# Substitutions in a minibinder for Protein S100-Z

Target, Protein S100-Z: MPTQLEMAMDTMIRIFHRYSGKERKRFKLSKGELKLLLQRELTEFLSCQKETQLVDKIVQDLDANKDNEVDFNEFVVMVAALTVACNDYFVEQLKKKGK

Starting binder: ESLIERIIRLVERGSRAGRREALRLMDELARRYRRRLEALEAAADGSPASERRVRRVRSDLFPIKFYRAMIAYGGANPRIQKRTIKFLRRLAAQ

Structure prediction before any mutation:
Amino acid sequence: MPTQLEMAMDTMIRIFHRYSGKERKRFKLSKGELKLLLQRELTEFLSCQKETQLVDKIVQDLDANKDNEVDFNEFVVMVAALTVACNDYFVEQLKKKGK
Amino acid sequence: ESLIERIIRLVERGSRAGRREALRLMDELARRYRRRLEALEAAADGSPASERRVRRVRSDLFPIKFYRAMIAYGGANPRIQKRTIKFLRRLAAQ
Repeated sequence: MPTQLEMAMDTMIRIFHRYSGKERKRFKLSKGELKLLLQRELTEFLSCQKETQLVDKIVQDLDANKDNEVDFNEFVVMVAALTVACNDYFVEQLKKKGK
Repeated sequence: ESLIERIIRLVERGSRAGRREALRLMDELARRYRRRLEALEAAADGSPASERRVRRVRSDLFPIKFYRAMIAYGGANPRIQKRTIKFLRRLAAQ
């Protein structure tokens, strides 16, 4: 039986491929597909961070030409970066409570 | 040379040592934004204007941390370098 962490990794892989196939550019996310993925799969997560513009900023920082797609490796780095940034915020809140 | 301009140069250099220094400077940039946010929160009076000032600074702090992590974990990737530089240039233009 897979552990919860193994299930989370599998879920992340399956979600990437669900969104990358819809615009016939298999195995890569277009700018629009990435925006949709982030909005649909991370809405509550981003809401809790009081961050309303992050998705737009991430998408804005993609180039409009050949660099407007995100492969799986970049997606994993992006998820890790989001996770780390949110963990830092969570730790900061715990330090304030410990006063 | 501004702190942001120095970070851009280090990321553009593309070396491991340059990225290590860029991460240190991005931590300092985040500290400067955090201090500004804390000061605004302490001075906040609940008015819409004070809340807008807080939101404006907060809206930059999280992306700084996000791109810092992008460089930390994927900084050898030229696409990630380019996207981070684009963000930093936009931040500097404000």

All structures and binding outcomes here are computed predictions, and none has been tested by experiment.

## The central pocket

The starting binder is the first template, the best design so far on which each mutant is built. Its Phe66, on helix 3, nestles among target Ile58, Met78, Ala81 and Leu82. What happens to predicted binding in the Phe66Lys mutant?

Prediction: It likely falls sharply, and no reliable complex emerges. Lysine probably pays heavily for bringing a charge into a nonpolar pocket. The template stays.

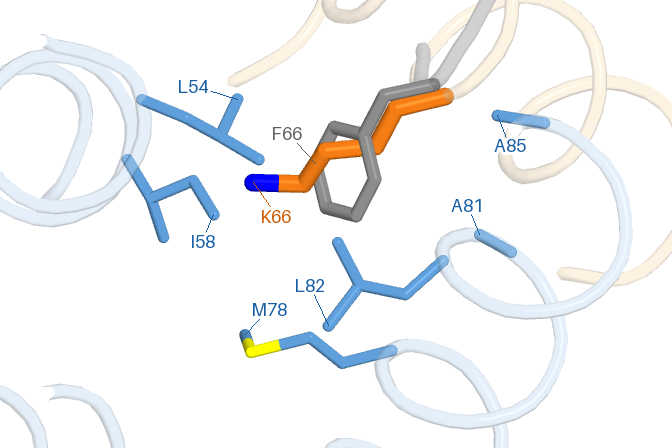
Phe66Lys laid onto the template's pose near target Ile58, Met78 and Leu82, with the old side chain gray, the new one orange and target residues blue. Dashes in these pictures mark polar contacts in a single prediction; a bond that most other predictions lack is treated as absent in the text.

The next mutant pairs Phe66Ile, in that pocket, with Lys82Arg on helix 4, where the lysine forms a salt bridge to target Asp63. Up, down or flat: where is binding expected to go?

Prediction: Down, with the binder's placement uncertain. Isoleucine may fill the pocket less well than a ring, though this mutant cannot separate the two substitutions.

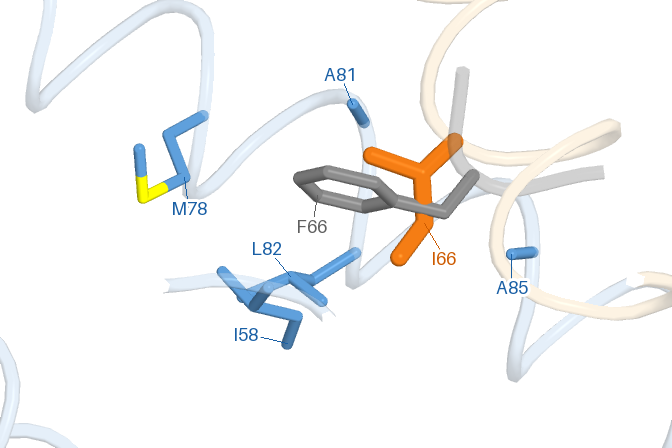
Phe66Ile beside target Ile58, Met78, Ala81 and Leu82.

Binder Ile80 rests against target Val77, near the pocket holding binder Phe66. Is Phe66Val with Ile80Val predicted to bind more strongly than the template?

Prediction: No, binding weakens greatly, and the model yields no dependable contacts. Both side chains shrink, which plausibly leaves gaps in the hydrophobic packing.

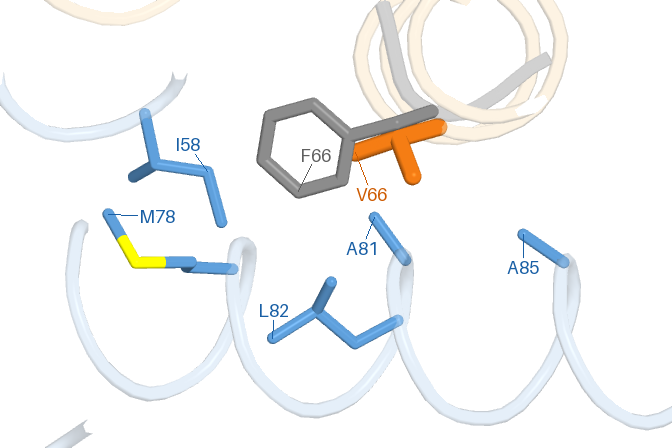
Phe66Val among target Ile58, Met78, Leu82 and Ala85.

## Helix 3 and its flanks

Binder Tyr73 lies against target Val84, while binder Asn77, in the following loop, grazes target Glu74. What happens to modelled binding with Tyr73Glu and Asn77Asp?

Prediction: It likely stays put, and the template is retained. The new Glu73 only brushes target Val77, and the new Asp77 sits near the like charge of target Glu74. These unpromising contacts cost little, suggesting tolerant positions.

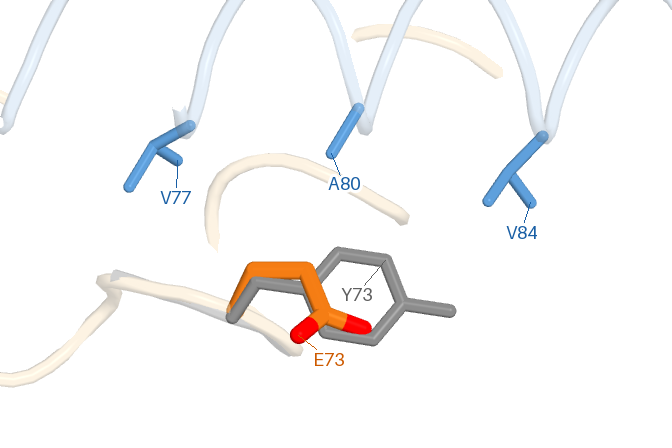
Tyr73Glu with target Val77, Ala80 and Val84.

Binder Pro63 skims target Glu51, Leu54 and Lys57, and binder Arg90 leans on target Gln60 and pairs with target Asp61. Do Pro63Asp and Arg90Tyr send predicted binding up or down, or leave it flat?

Prediction: Flat, so neither is kept. Binder Asp63 forms a salt bridge with target Lys57 but lies near negative target Glu51, and binder Tyr90 finds no lasting partner. Binder Lys86 gains a bridge to target Asp61, while binder Ser59, Tyr67 and Lys82 give up contacts. Gains and losses may cancel.

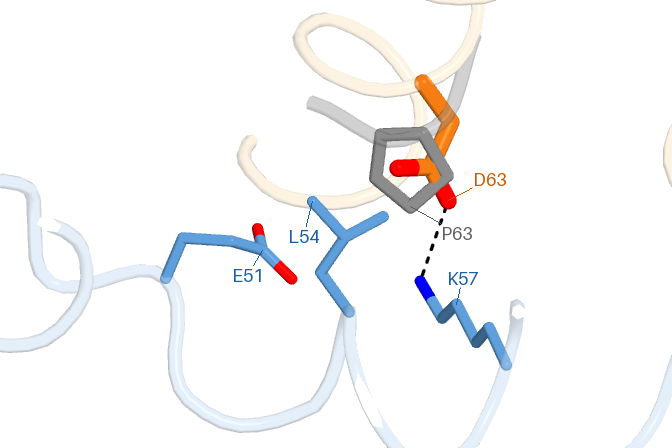
Pro63Asp near target Glu51, Leu54 and Lys57.

Phe66Leu replaces the ring in the central pocket, and Ile80Thr replaces the side chain against target Val77. Should the pair be expected to strengthen binding?

Prediction: No, binding is far weaker, with no convincing bound arrangement. Leucine lacks the ring's broad face and threonine adds polarity beside a nonpolar residue, so either could be responsible.

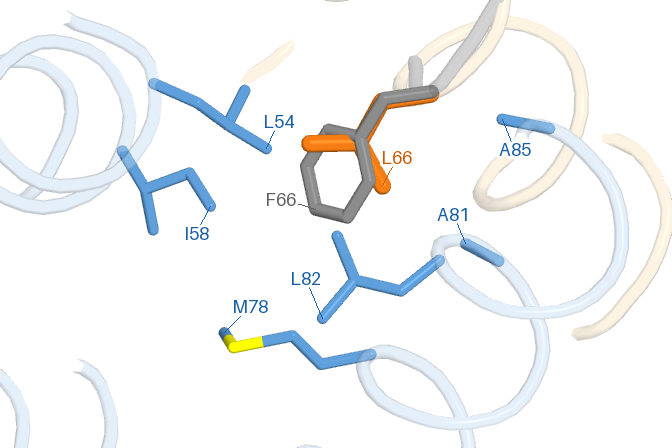
Phe66Leu laid onto the template's pose, with target Leu54, Ile58, Met78 and Leu82.

## The acidic patch

Binder Tyr67 lies against target Asp61 and hydrogen-bonds to it. What happens to predicted binding in the Tyr67Arg mutant?

Prediction: It likely goes down, and the complex is too uncertain to show why. An opposite charge is apparently not enough here, and a ring may fit better than a long, flexible chain.

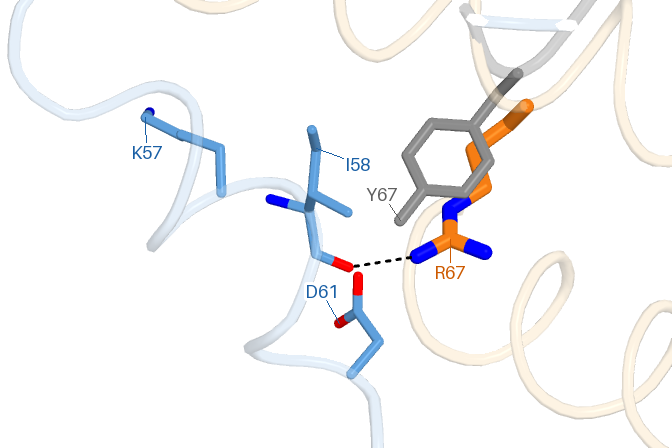
Tyr67Arg beside target Lys57, Ile58 and Asp61.

On binder helix 4, Arg79 and Arg83 both form salt bridges with target Glu74. The former also contacts target Asp67, while the latter touches target Leu62 and hydrogen-bonds to the backbone of target Glu69. Up, down or flat: how do Arg79Lys and Arg83Tyr affect modelled binding?

Prediction: Far down, with no trustworthy placement. Lysine keeps the charge but lacks arginine's forked hydrogen-bonding group, and tyrosine has neither, so the network around target Glu74 probably suffers.

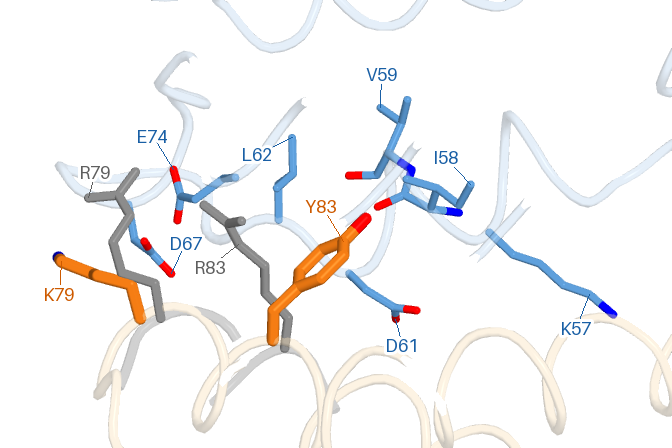
Arg83Tyr and Arg79Lys laid onto the template's pose, near target Leu62, Asp67 and Glu74.

Binder Ala69 sits against target Ala81, and binder Arg83 reaches target Leu62, Glu69 and Glu74. Does Ala69Trp with Arg83Leu bring stronger predicted binding?

Prediction: No, binding drops steeply, and the binder cannot be placed with confidence. Tryptophan may crowd a close approach between helices, while leucine cannot make arginine's polar contacts. Their separate costs are unknown.

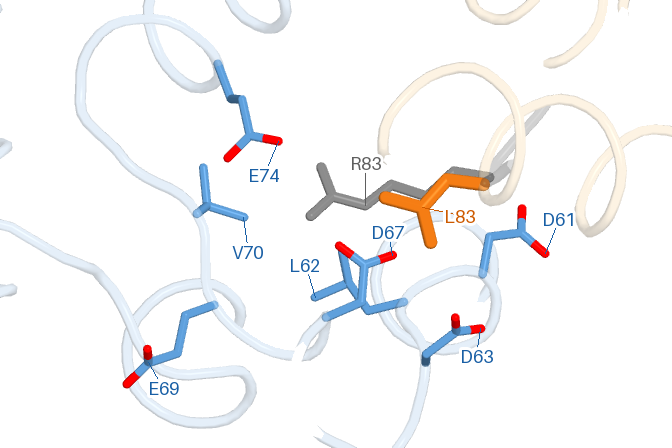
Arg83Leu laid onto the template's pose, among target Leu62, Asp67, Glu69 and Glu74.

Binder Arg34, on helix 2, just reaches target Glu92, whereas binder Arg79 engages target Asp67 and Glu74. What is expected of binding with Arg34Lys and Arg79Tyr?

Prediction: It likely goes down, leaving the starting binder as the template. No firm contacts can be read, but losing a positive charge at the acidic patch seems a likelier cause than the conservative change on helix 2.

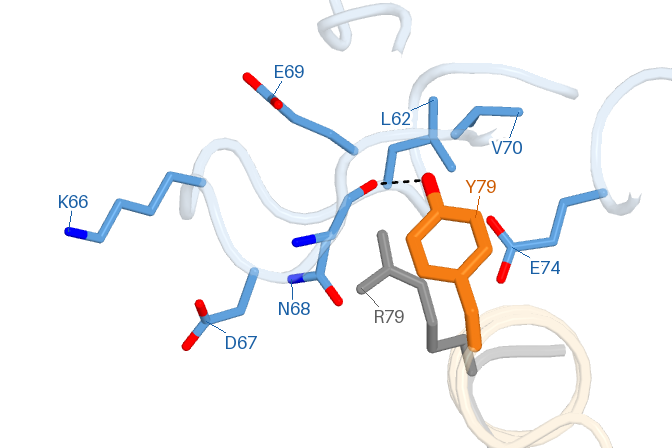
Arg79Tyr with target Asp67, Glu69 and Glu74.

## The pocket and its surroundings

Phe66Tyr adds a hydroxyl to the ring among target Ile58, Met78, Ala81 and Leu82, and Lys82Arg changes the partner of target Asp63. Is predicted binding up, down or flat?

Prediction: Up, and this mutant becomes the template. Binder Tyr66 fits against target Ile58, Ala81 and Leu82. Binder Arg82 bridges to target Asp67, which binder Arg83 now also touches. The Phe66Ile mutant carried Lys82Arg too, so tyrosine is favored over isoleucine, probably for its aromatic shape. Which substitution supplies the gain over the start remains unresolved.

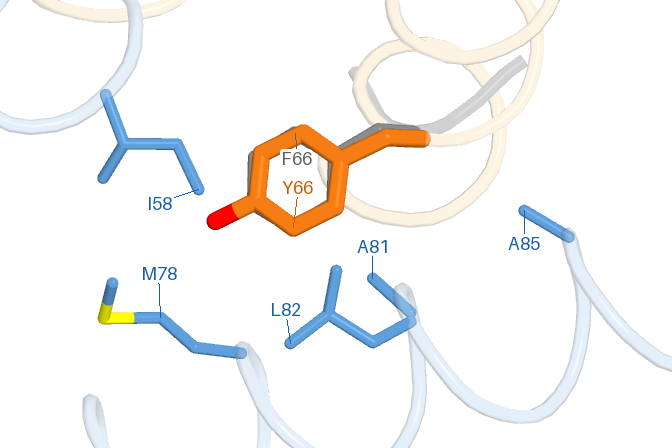
Phe66Tyr among target Ile58, Met78, Ala81 and Leu82.

Binder Tyr67 and Lys86 both rest on target Asp61. The tyrosine hydrogen-bonds to it, and the lysine to the backbone of target Gln60. Are Tyr67His and Lys86Arg predicted to improve on the template?

Prediction: Yes, stronger binding results, and both are carried forward. Binder His67 preserves the tyrosine's contacts with a smaller ring. Binder Arg86 hydrogen-bonds to the backbone of target Asp61 and lies against target Asp63 in a salt bridge, while binder Arg34 loses a bridge to target Glu92. Either substitution could account for the gain.

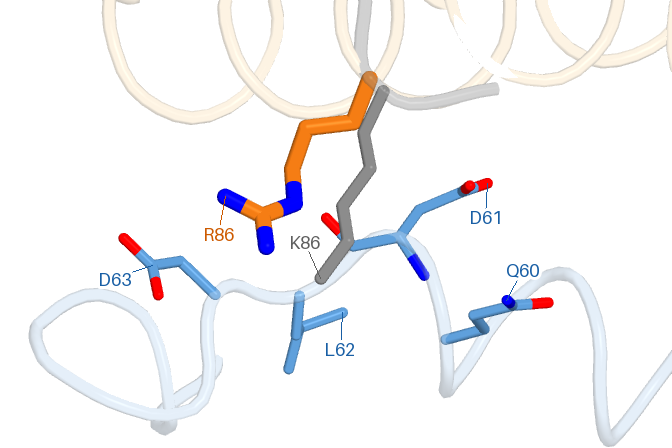
Lys86Arg beside target Gln60, Asp61, Leu62 and Asp63.

Binder Pro63 still makes only glancing contact with target Glu51, Leu54 and Lys57. What happens to modelled binding in the Pro63Leu mutant?

Prediction: It likely goes up, and Leu63 joins the template. It presses against target Leu54 and Lys57, and binder Ser59 settles against target Glu51. Polar links are lost from binder Ser59 and Asp60 to target Lys57, and from binder His67 to target Asp61. Better nonpolar packing seems to outweigh them, and removing proline may also steady the helix.

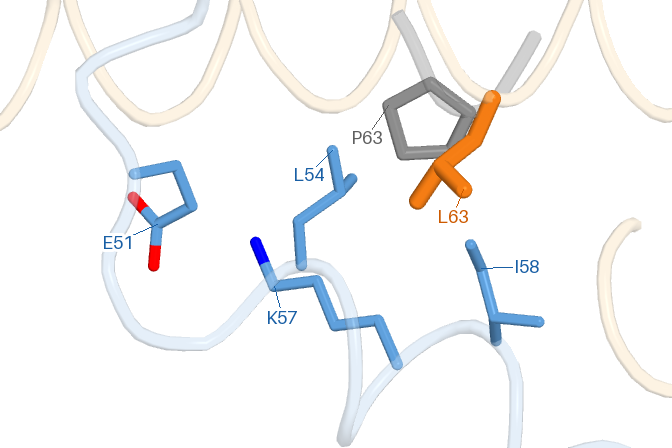
Pro63Leu with target Glu51, Leu54, Lys57 and Ile58.

## Helix 4 and the target's acidic loop

In this template, binder Tyr73 covers target Ala80 and Val84, and binder Arg79 touches target Asp67 and bridges to target Asp71 and Glu74. Up, down or flat: what is predicted for Tyr73Met with Arg79Tyr?

Prediction: Down, so both are dropped. Binder Met73 meets target Ala80 and Ala81. Binder Tyr79 still touches target Asp67 but forms no salt bridges, and binder Arg83 loses its hydrogen bond to the backbone of target Glu69. The missing charge is again the likely cause.

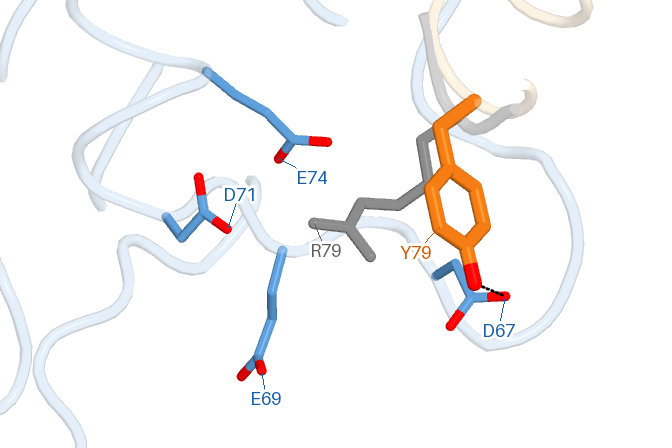
Arg79Tyr near target Asp67, Glu69, Asp71 and Glu74.

Binder Arg86 now lies along target Asp61 and hydrogen-bonds to the backbone of target Gln60 and Asp61. Does the reversal Arg86Lys give stronger predicted binding?

Prediction: No, binding roughly matches the template, which keeps arginine. Lysine still contacts target Asp61 and the backbone of target Gln60. This hints that Tyr67His mattered more in the earlier pair, although binder position 63 has since changed.

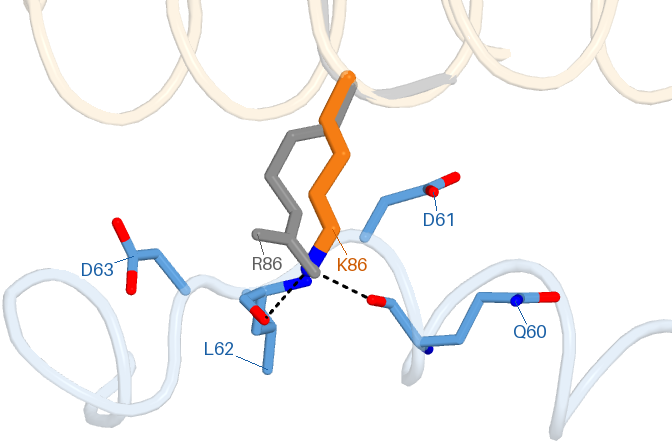
Arg86Lys beside target Gln60, Asp61 and Asp63.

## The rim

Binder Lys65 leans on target Ala85 and Asp88, and binder Tyr73 on target Ala80 and Val84. What happens to predicted binding with Lys65Met and Tyr73Met?

Prediction: It likely holds steady, and neither is adopted. Binder Met65 retains target Ala85, while binder Met73 contacts target Ala80 and Ala81, so nonpolar contact may suffice here. The apparent tolerance of Tyr73Met further implicates Arg79Tyr in their joint loss.

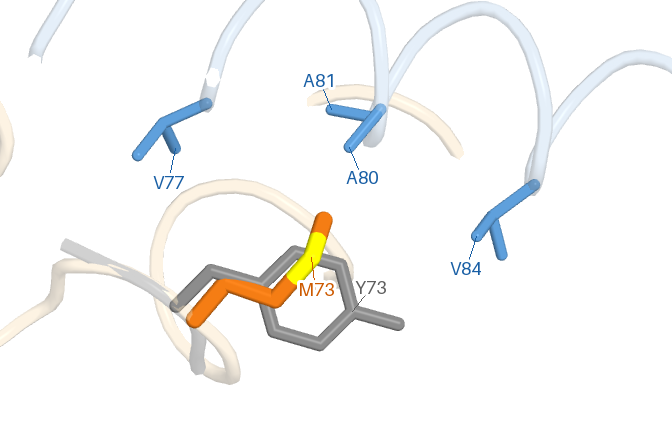
Tyr73Met with target Val77, Ala80, Ala81 and Val84.

Binder Asn77 hydrogen-bonds to target Glu74 in the current template. Is modelled binding up, down or flat with Asn77Ser?

Prediction: Flat, and asparagine stays. The shorter serine hardly reaches target Glu74, suggesting that this hydrogen bond adds little.

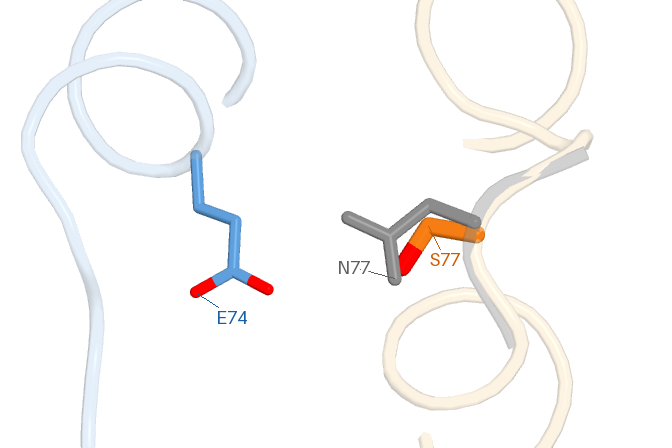
Asn77Ser beside target Glu74.

Binder Glu38 and Glu41, on helix 2, have no persistent contact with the target. Are Glu38Leu and Glu41Lys expected to strengthen binding?

Prediction: No, binding is about the same, and the template stands. Binder Leu38 remains unengaged, binder Lys41 approaches the like charge of target Lys96, and binder Arg83 adds packing against target Asp67. Both substitutions probably lie too far out to matter.

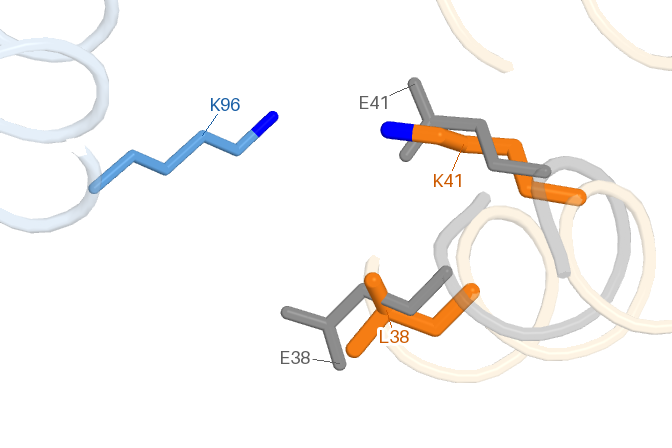
Glu41Lys and Glu38Leu with target Lys96.

## The whole interface

The best design carries Pro63Leu, Phe66Tyr, Tyr67His, Lys82Arg and Lys86Arg, and is predicted to bind far better than the start.

Final binder: ESLIERIIRLVERGSRAGRREALRLMDELARRYRRRLEALEAAADGSPASERRVRRVRSDLFLIKYHRAMIAYGGANPRIQRRTIRFLRRLAAQ

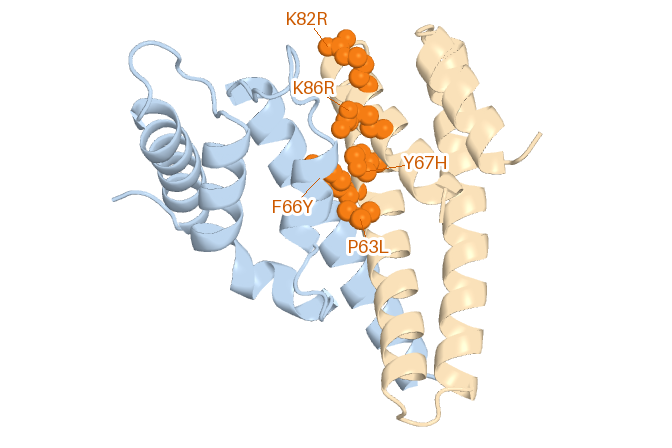
The final complex, with the target pale blue, the binder pale orange and side chains that differ from the start as orange spheres.

The predictions favor a largely nonpolar face on binder helix 3, centered on an aromatic ring at position 66 against target Ile58, Ala81 and Leu82. Leucine at binder position 63 extends this face toward target Leu54. Binder Phe62, Ala69 and Met70 complete it in the model, although none is varied alone. At binder position 67, histidine or tyrosine is preferred to arginine.

They also favor positive side chains on binder helix 4, especially Arg79 and Arg83, facing target Asp67, Asp71 and Glu74. Either lysine or arginine serves at binder position 86, and positions 38, 41, 65, 73 and 77 appear tolerant.

The binder changes to avoid, on these predictions, are a charged or aliphatic residue at 66 and the loss of arginine at 79 or 83. Bulk at 69 and a smaller or polar residue at 80 are also suspect, though each appears only alongside another potentially damaging substitution.